Binder variants against YafP

The target is YafP, a putative bacterial N-acetyltransferase.

Target sequence: MKIRRFRIGDEAALFRVYFSAIHDVASRDYTPEQVEAWAPADLDADLWAHRVRGIRPFIVEIADEVVGYADVQEDGYIDHFFVSGAHPRQGIGTRLMARIHEEARSLGLTALTSDVSKSAEPFFALHGFHVVERRFPVRRGVTLQNALMRKVLSHRG

Starting minibinder sequence: SREEAYLAALRAILEIIREGPGEPIDVARVRRIAHQLFDQLPFVLAIEEVAAAPTEERLARLREAARDHFRSIGGDPEPFLEELRRQ

Co-folded model of the target and the binder:
């Protein structure tokens, strides 16, 4: 299991992880309409590329296959956190979370936040996040219930 | 409704851009709002360009991108354009 920073050219591999995480795993907690609204199969590839280039995530590889990715921004917000639906329970999420905390220490952050899906909420809670607010964002006309979650970090700068 | 969500997103973005003189624009927050609500790359890029530096050329591109977006979804661009004119 290898972890690295995003590089131009990774965009299609990241989309495959994003799509499988939502369609194969999040589909247990969201309706088919909600899953399609979140990750449409026909999402514009140029829009996708722009999105992931802007967050410059960490990437987990197993045998040169991209199997997970996540970011943390300079303000402590985690925009994306996705593990391949085909690679469950191999510690990929835990490895990504450890890298996020390492980056948070390097940046001197005092807290982490994320808008967390119903599917990911137990995992984020296990890692010390707690729900701050229940949210009801609308994407493509469909309400996708999630939660703003927050973790206070201890550090000395 | 979908149109109300888009207008609310625009207002939130414009509030961030209008935050006081001498305050840096929180481009990361603008980007997050834009990517959560809008599905058209020209529209997202136009929003991001205005947030980085609100020039007349960039505002003109945002107005054009907004017209294209709302026409593509069968919506009325005028409420969005009116809100933008208060900029």
């Amino acid at each position: 299991m290898k972890i690295r920073r995003f590089r131009i050219g990774d965009e299609a591999a990241l989309f495959r992880v994003y799509f499988s995480a939502i369609h194969d795993v999040a589909s247990r907690d969201y309706t088919p309409e909600q899953v399609e609204a979140w990750a449409p199969a026909d999402l514009d590839a140029d829009l996708w590329a722009h999105r992931v280039r802007g967050i410059r995530p960490f990437i987990v590889e197993i045998a040169d296959e991209v199997v997970g990715y996540a970011d943390v921004q300079e303000d402590g917000y985690i925009d994306h956190f996705f593990v391949s639906g085909a690679h469950p329970r191999q510690g990929i999420g835990t490895r990504l979370m450890a890298r996020i905390h390492e980056e948070a220490r390097s940046l001197g952050l005092t807290a982490l936040t994320s808008d967390v899906s119903k599917s990911a909420e137990p995992f984020f809670a296990l890692h010390g996040f707690h729900v701050v607010e229940r949210r009801f964002p609308v994407r493509r006309g469909v309400t996708l219930q999630n939660a703003l979650m927050r973790k206070v970090l201890s550090h000395r700068g | 409704s979908r149109e109300e969500a888009y207008l609310a997103a625009l207002r939130a973005i414009l509030e961030i851009i209008r935050e006081g003189p001498g305050e840096p624009i929180d481009v990361a927050r603008v980007r997050r709002i834009a990517h959560q609500l809008f599905d058209q790359l020209p529209f997202v890029l136009a929003i991001e360009e205005v947030a980085a530096a609100p020039t007349e050329e960039r505002l003109a591109r945002l107005r054009e991108a907004a017209r294209d977006h709302f026409r593509s979804i069968g919506g009325d661009p005028e409420p969005f354009l009116e809100e933008l004119r208060r900029q």

All structures and binding effects here are predictions from modelled interfaces, not measurements.

Problem: Say whether Q36D and D39M together raise the starting binder's predicted binding.

Solution: They don't; they lower it sharply. Binder Gln36, in helix 2, grazes target Tyr77, Asp115 and Arg139, while binder Asp39, in the following loop, forms a salt bridge with target Arg140. The variant cannot be placed reliably. Losing that bridge or bringing an acid near target Asp115 could be responsible.

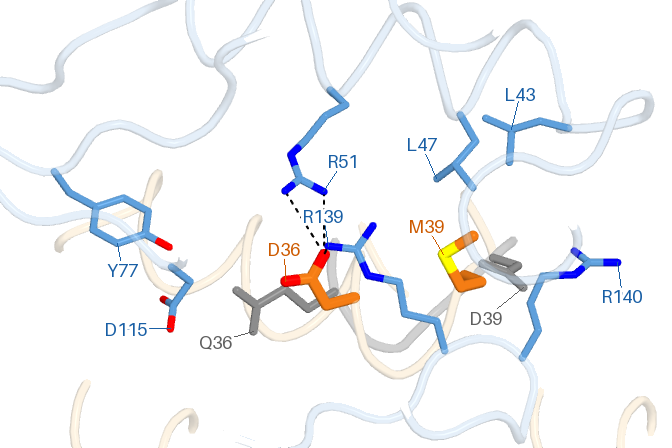
Q36D and D39M, with old side chains gray, new ones orange, and target residues, including Tyr77, Asp115 and Arg140, blue. Only one of the repeated predictions is pictured each time, with dashes for its possible hydrogen bonds; a bond that most other predictions lack is treated as absent in the text.

Problem: Hypothetically, would H35Y make this binder worse at binding or better?

Solution: Worse, by prediction. Binder His35, in helix 2, rests against target His50 and Arg51 and hydrogen-bonds to the latter. With tyrosine, no dependable pose emerges, perhaps because the larger ring does not fit.

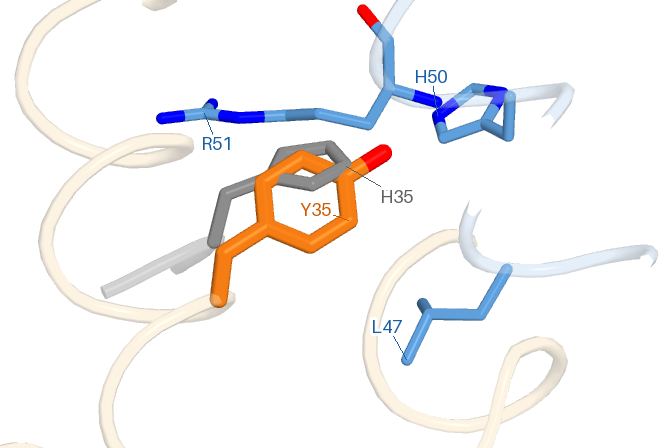
H35Y with target Leu47, His50 and Arg51.

Problem: Does L41F give better predicted affinity than the incumbent, the best design so far?

Solution: No, far poorer. Binder Leu41, in helix 3, nestles among target Asp46, Leu47 and His50. Phenylalanine is also hydrophobic, yet leaves the binding mode uncertain, suggesting that shape matters here.

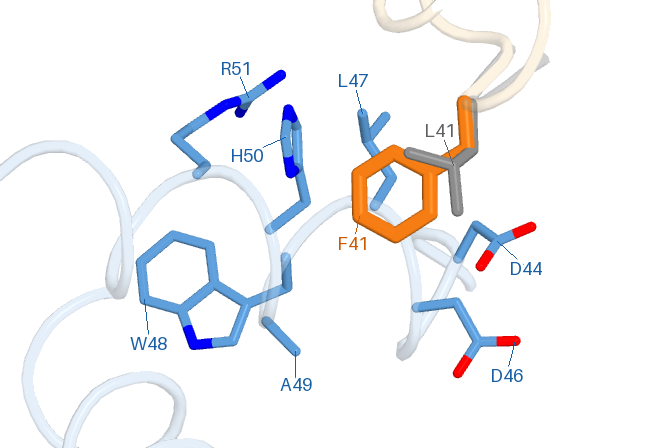
L41F laid onto the earlier design's pose, with target Asp46, Leu47 and His50.

Problem: Say whether R31V raises modelled binding.

Solution: It doesn't; it lowers it greatly. Binder Arg31, in helix 2, only brushes target Arg51, Gly54 and Ile55, but the valine variant has no convincing placement. Such light contacts do not explain so large a loss.

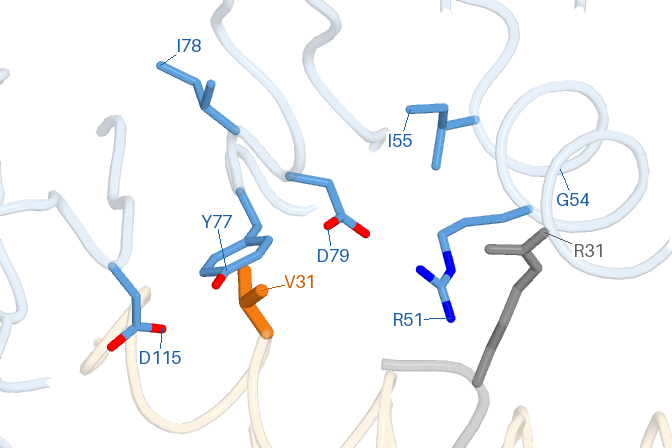
R31V laid onto the earlier design's pose, with target Arg51, Gly54 and Ile55.

Problem: Would D26S be expected to make binding worse or better?

Solution: Better, and the variant becomes the incumbent. Neither side chain at this helix 2 position holds a target contact, but neighboring binder Ile25 now packs against target Asp75. Removing a negative charge may ease the approach to that acid.

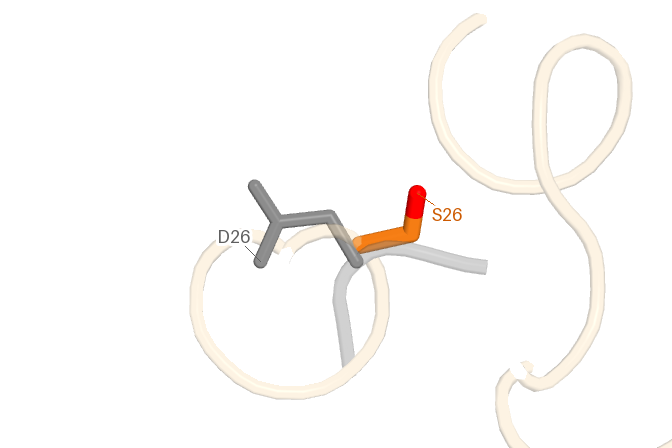
D26S, with no target residue close enough to draw.

Problem: Does Q40N give better computed affinity than the incumbent has?

Solution: No, about equal, so the incumbent stays. Binder Gln40, in a loop, has no lasting target contact. Asparagine just reaches target Leu47, while binder Arg2 loses its packing against target Gly141.

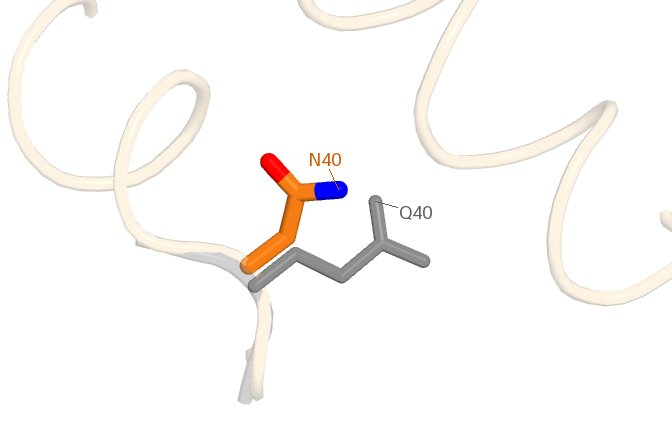
Q40N, with no target residue near enough to show.

Problem: Say whether R32W raises predicted binding.

Solution: It doesn't; binding falls steeply. Binder Arg32, in helix 2, makes a salt bridge with target Asp75 and lies against target Tyr77. Tryptophan yields no trustworthy pose, plausibly because a bulky neutral ring cannot replace the charge pair.

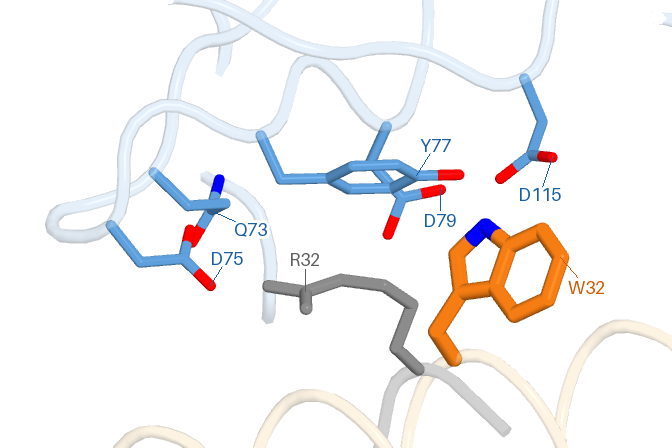
R32W with target Asp75, Tyr77 and Asp79.

Problem: Hypothetically, would L45S make binding worse or better?

Solution: Neither, as modelled, and the edit is dropped. Binder Leu45, in helix 3, leans on target His50, which serine only skims. Binder Ile25 also loses its packing with target Asp75, so both contacts appear dispensable.

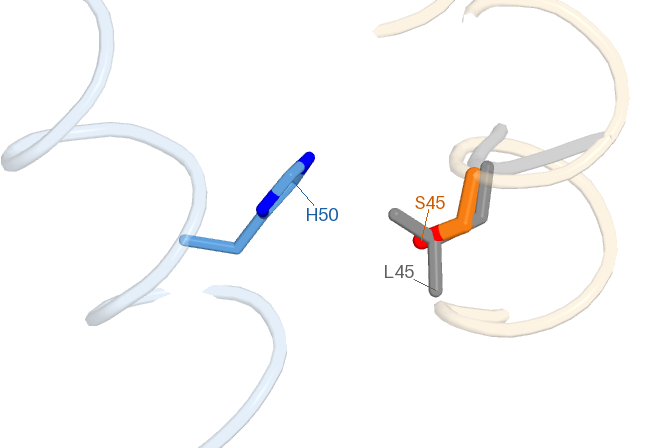
L45S with target His50.

Problem: Do R32F and D39E together give better predicted affinity than the incumbent has?

Solution: No, far poorer. Binder Arg32 and Asp39 pair with target Asp75 and Arg140 respectively, whereas the variant cannot be positioned with confidence. Phenylalanine removes one charge and glutamate pushes the other farther out, but their effects cannot be separated here.

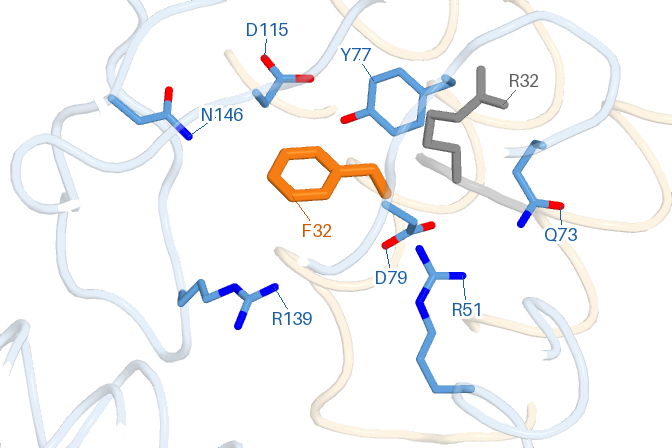
R32F with target Gln73, Tyr77 and Asp79.

Problem: Say whether L41R raises computed binding.

Solution: It doesn't; it lowers it severely. The packing of binder Leu41 against target Asp46, Leu47 and His50 gives way to an uncertain pose. Despite the nearby acid, a long, charged side chain seems ill suited here.

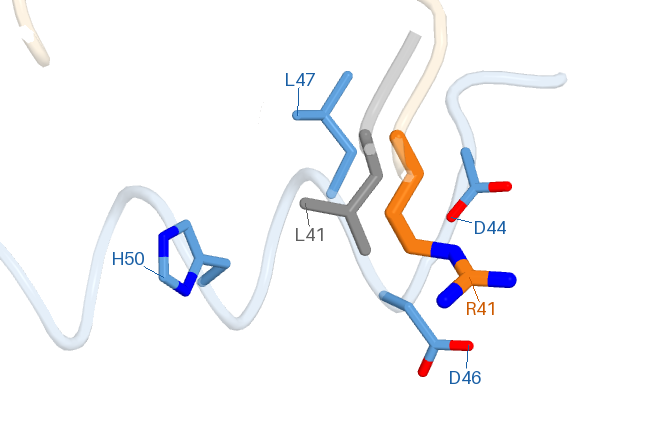
L41R with target Asp44, Asp46, Leu47 and His50.

Problem: Would A65L make predicted binding worse or better?

Solution: Neither, so alanine stays. This position in the binder's helix 4 makes no consistent target contact with either side chain, so the added bulk presumably has nothing to grip.

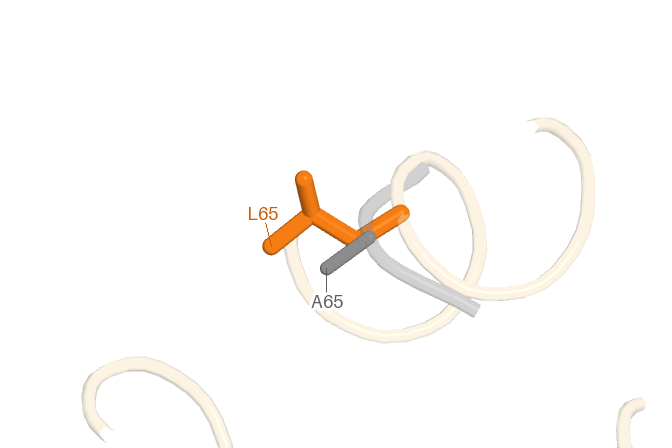
A65L, with no target residue within drawing range.

Problem: Does L37N give better modelled affinity than the incumbent has?

Solution: Yes, better affinity, and the edit is carried forward with D26S. Binder Leu37, in helix 2, makes only glancing contact with target Val138, as does asparagine. The contacts leave the gain unexplained.

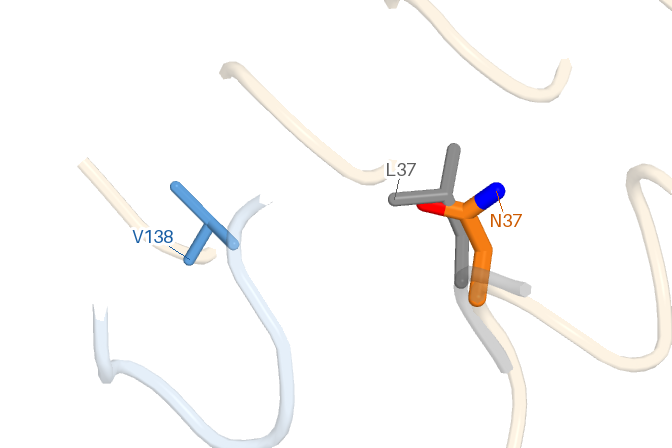
L37N with target Val138.

Problem: Say whether F38L and L41V together raise predicted binding.

Solution: They don't; they lower it greatly. Binder Phe38, in the loop, grazes target Leu47, which binder Leu41 packs against along with target Asp46 and His50. The variant finds no reliable placement. Smaller side chains may underfill this patch, though neither edit can be singled out.

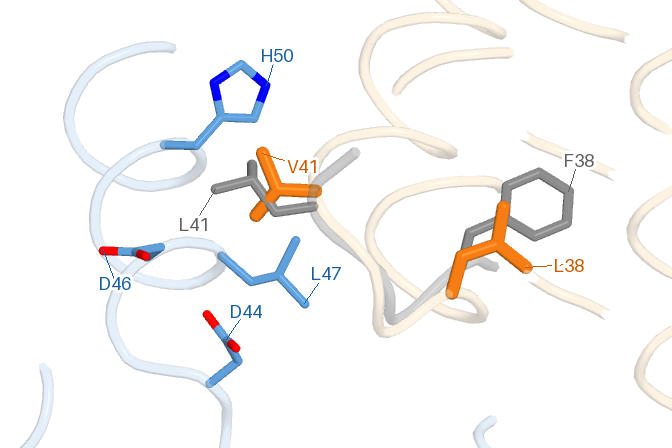
L41V and F38L with target Asp46, Leu47 and His50.

Problem: Hypothetically, would R32S with V44N make binding worse or better?

Solution: Far worse, by prediction. Binder Ser32 hydrogen-bonds to target Asp79, replacing arginine's contacts with target Asp75 and Tyr77. In helix 3, binder Asn44 packs against target Leu47, where valine only brushes target Leu47 and His50. Binder Gln36 also loses a hydrogen bond to target Tyr77. The missing salt bridge would fit the other losses at position 32, but V44N may contribute.

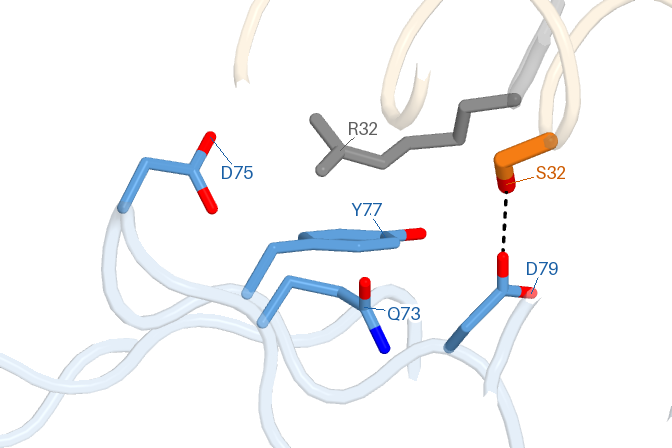
R32S with target Asp75, Tyr77 and Asp79.

Problem: Do R2V and Q40N together give better computed affinity than the incumbent has?

Solution: Yes, and both are kept. In helix 1, binder Arg2 skims target Arg140 and Gly141, whereas valine settles against that glycine. Binder Asn40 adds a faint touch on target Leu47. Q40N alone is neutral on an earlier incumbent, which points tentatively to R2V, perhaps through reduced repulsion from target Arg140.

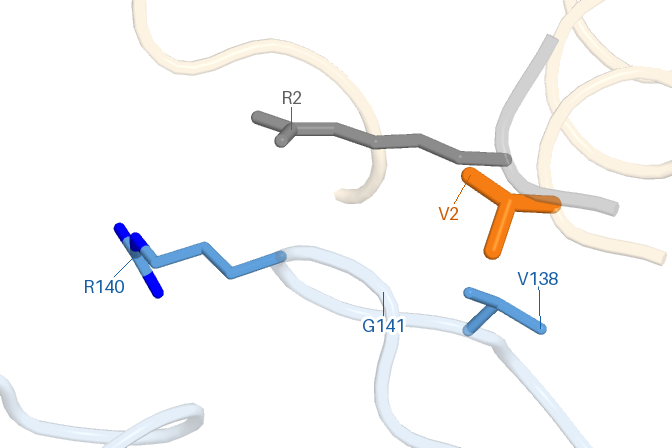
R2V with target Val138, Arg140 and Gly141.

Problem: Say whether H35N raises modelled binding.

Solution: It doesn't; binding is flat, and histidine stays. Asparagine keeps the packing and backbone hydrogen bond with target Arg51, but loses the other bond to it and the contacts with target His50 and Arg139. Binder Phe38 gains a backbone hydrogen bond to target Arg51, which may compensate.

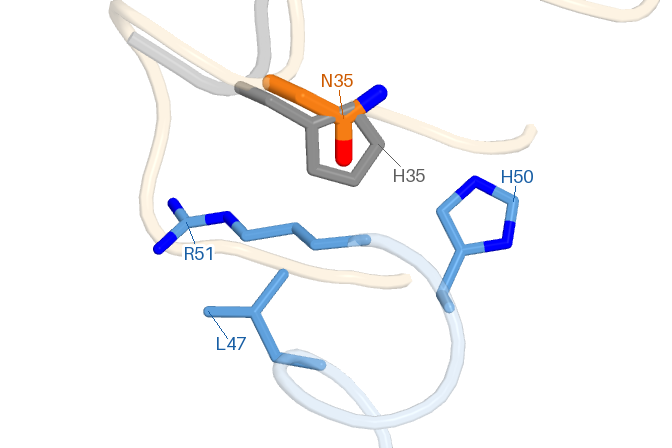
H35N with target Leu47, His50 and Arg51.

Problem: Would G75L be expected to make binding worse or better?

Solution: Better, and the edit joins the incumbent. Neither glycine nor leucine at this binder loop position steadily contacts the target. Elsewhere, binder Tyr6 gains a hydrogen bond to the backbone of target Gly141, and binder Asp39 gains packing with target Leu43 and Leu47, suggesting an indirect effect.

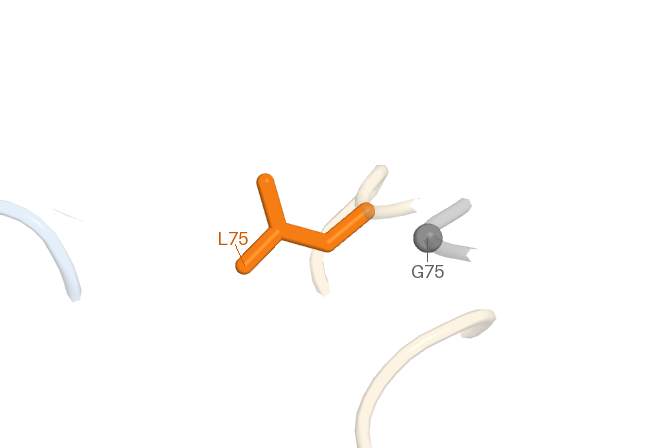
G75L, with no target residue close enough to appear.

Problem: Does N37M give better predicted affinity than the incumbent has?

Solution: No, about equal, so binder Asn37 remains. Both side chains only graze target Val138. Since nonpolar methionine does as well, polarity alone probably does not explain asparagine's advantage over leucine.

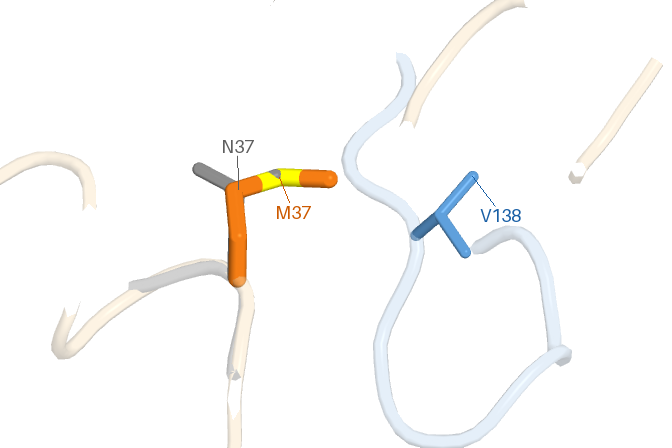
N37M with target Val138.

The best design overall carries R2V, D26S, L37N, Q40N and G75L. It is predicted to bind far better than the start, with a confidently modelled interface.

Final sequence: SVEEAYLAALRAILEIIREGPGEPISVARVRRIAHQNFDNLPFVLAIEEVAAAPTEERLARLREAARDHFRSIGLDPEPFLEELRRQ

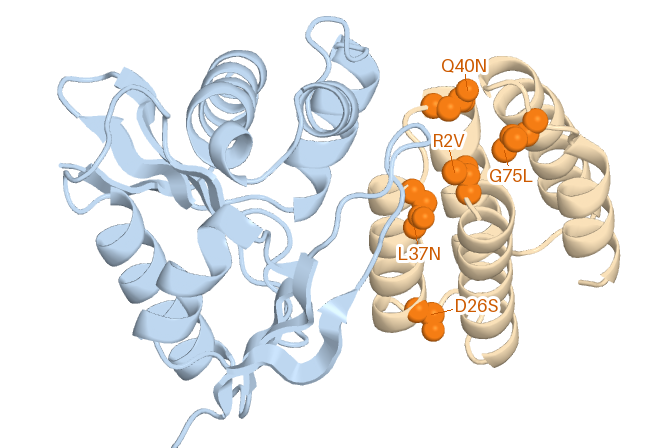
The whole final complex, with the target pale blue, the binder pale orange, and side chains that differ from the start as orange spheres.

The predictions favor a binder with arginine at 32 to pair with target Asp75, and leucine at 41 to fit against target Asp46, Leu47 and His50. They also favor binder Arg31, which in the final complex hydrogen-bonds to the backbone of target His50 and Arg51, and a modestly sized polar residue at 35, histidine or asparagine, facing target Arg51. Binder Asp39 ends up forming salt bridges with target Arg51 and Arg140 and looks worth keeping, though it is never edited alone.

Around that core, predicted binding benefits from Ser26, Asn37, Leu75 and the pairing of Val2 with Asn40 on the binder, while positions 45 and 65 tolerate the edits tried. The changes to avoid in the binder are removing the charge at 32, shortening Arg31 to valine, enlarging His35 to tyrosine, and replacing Leu41 with a bulky ring or a long, charged side chain.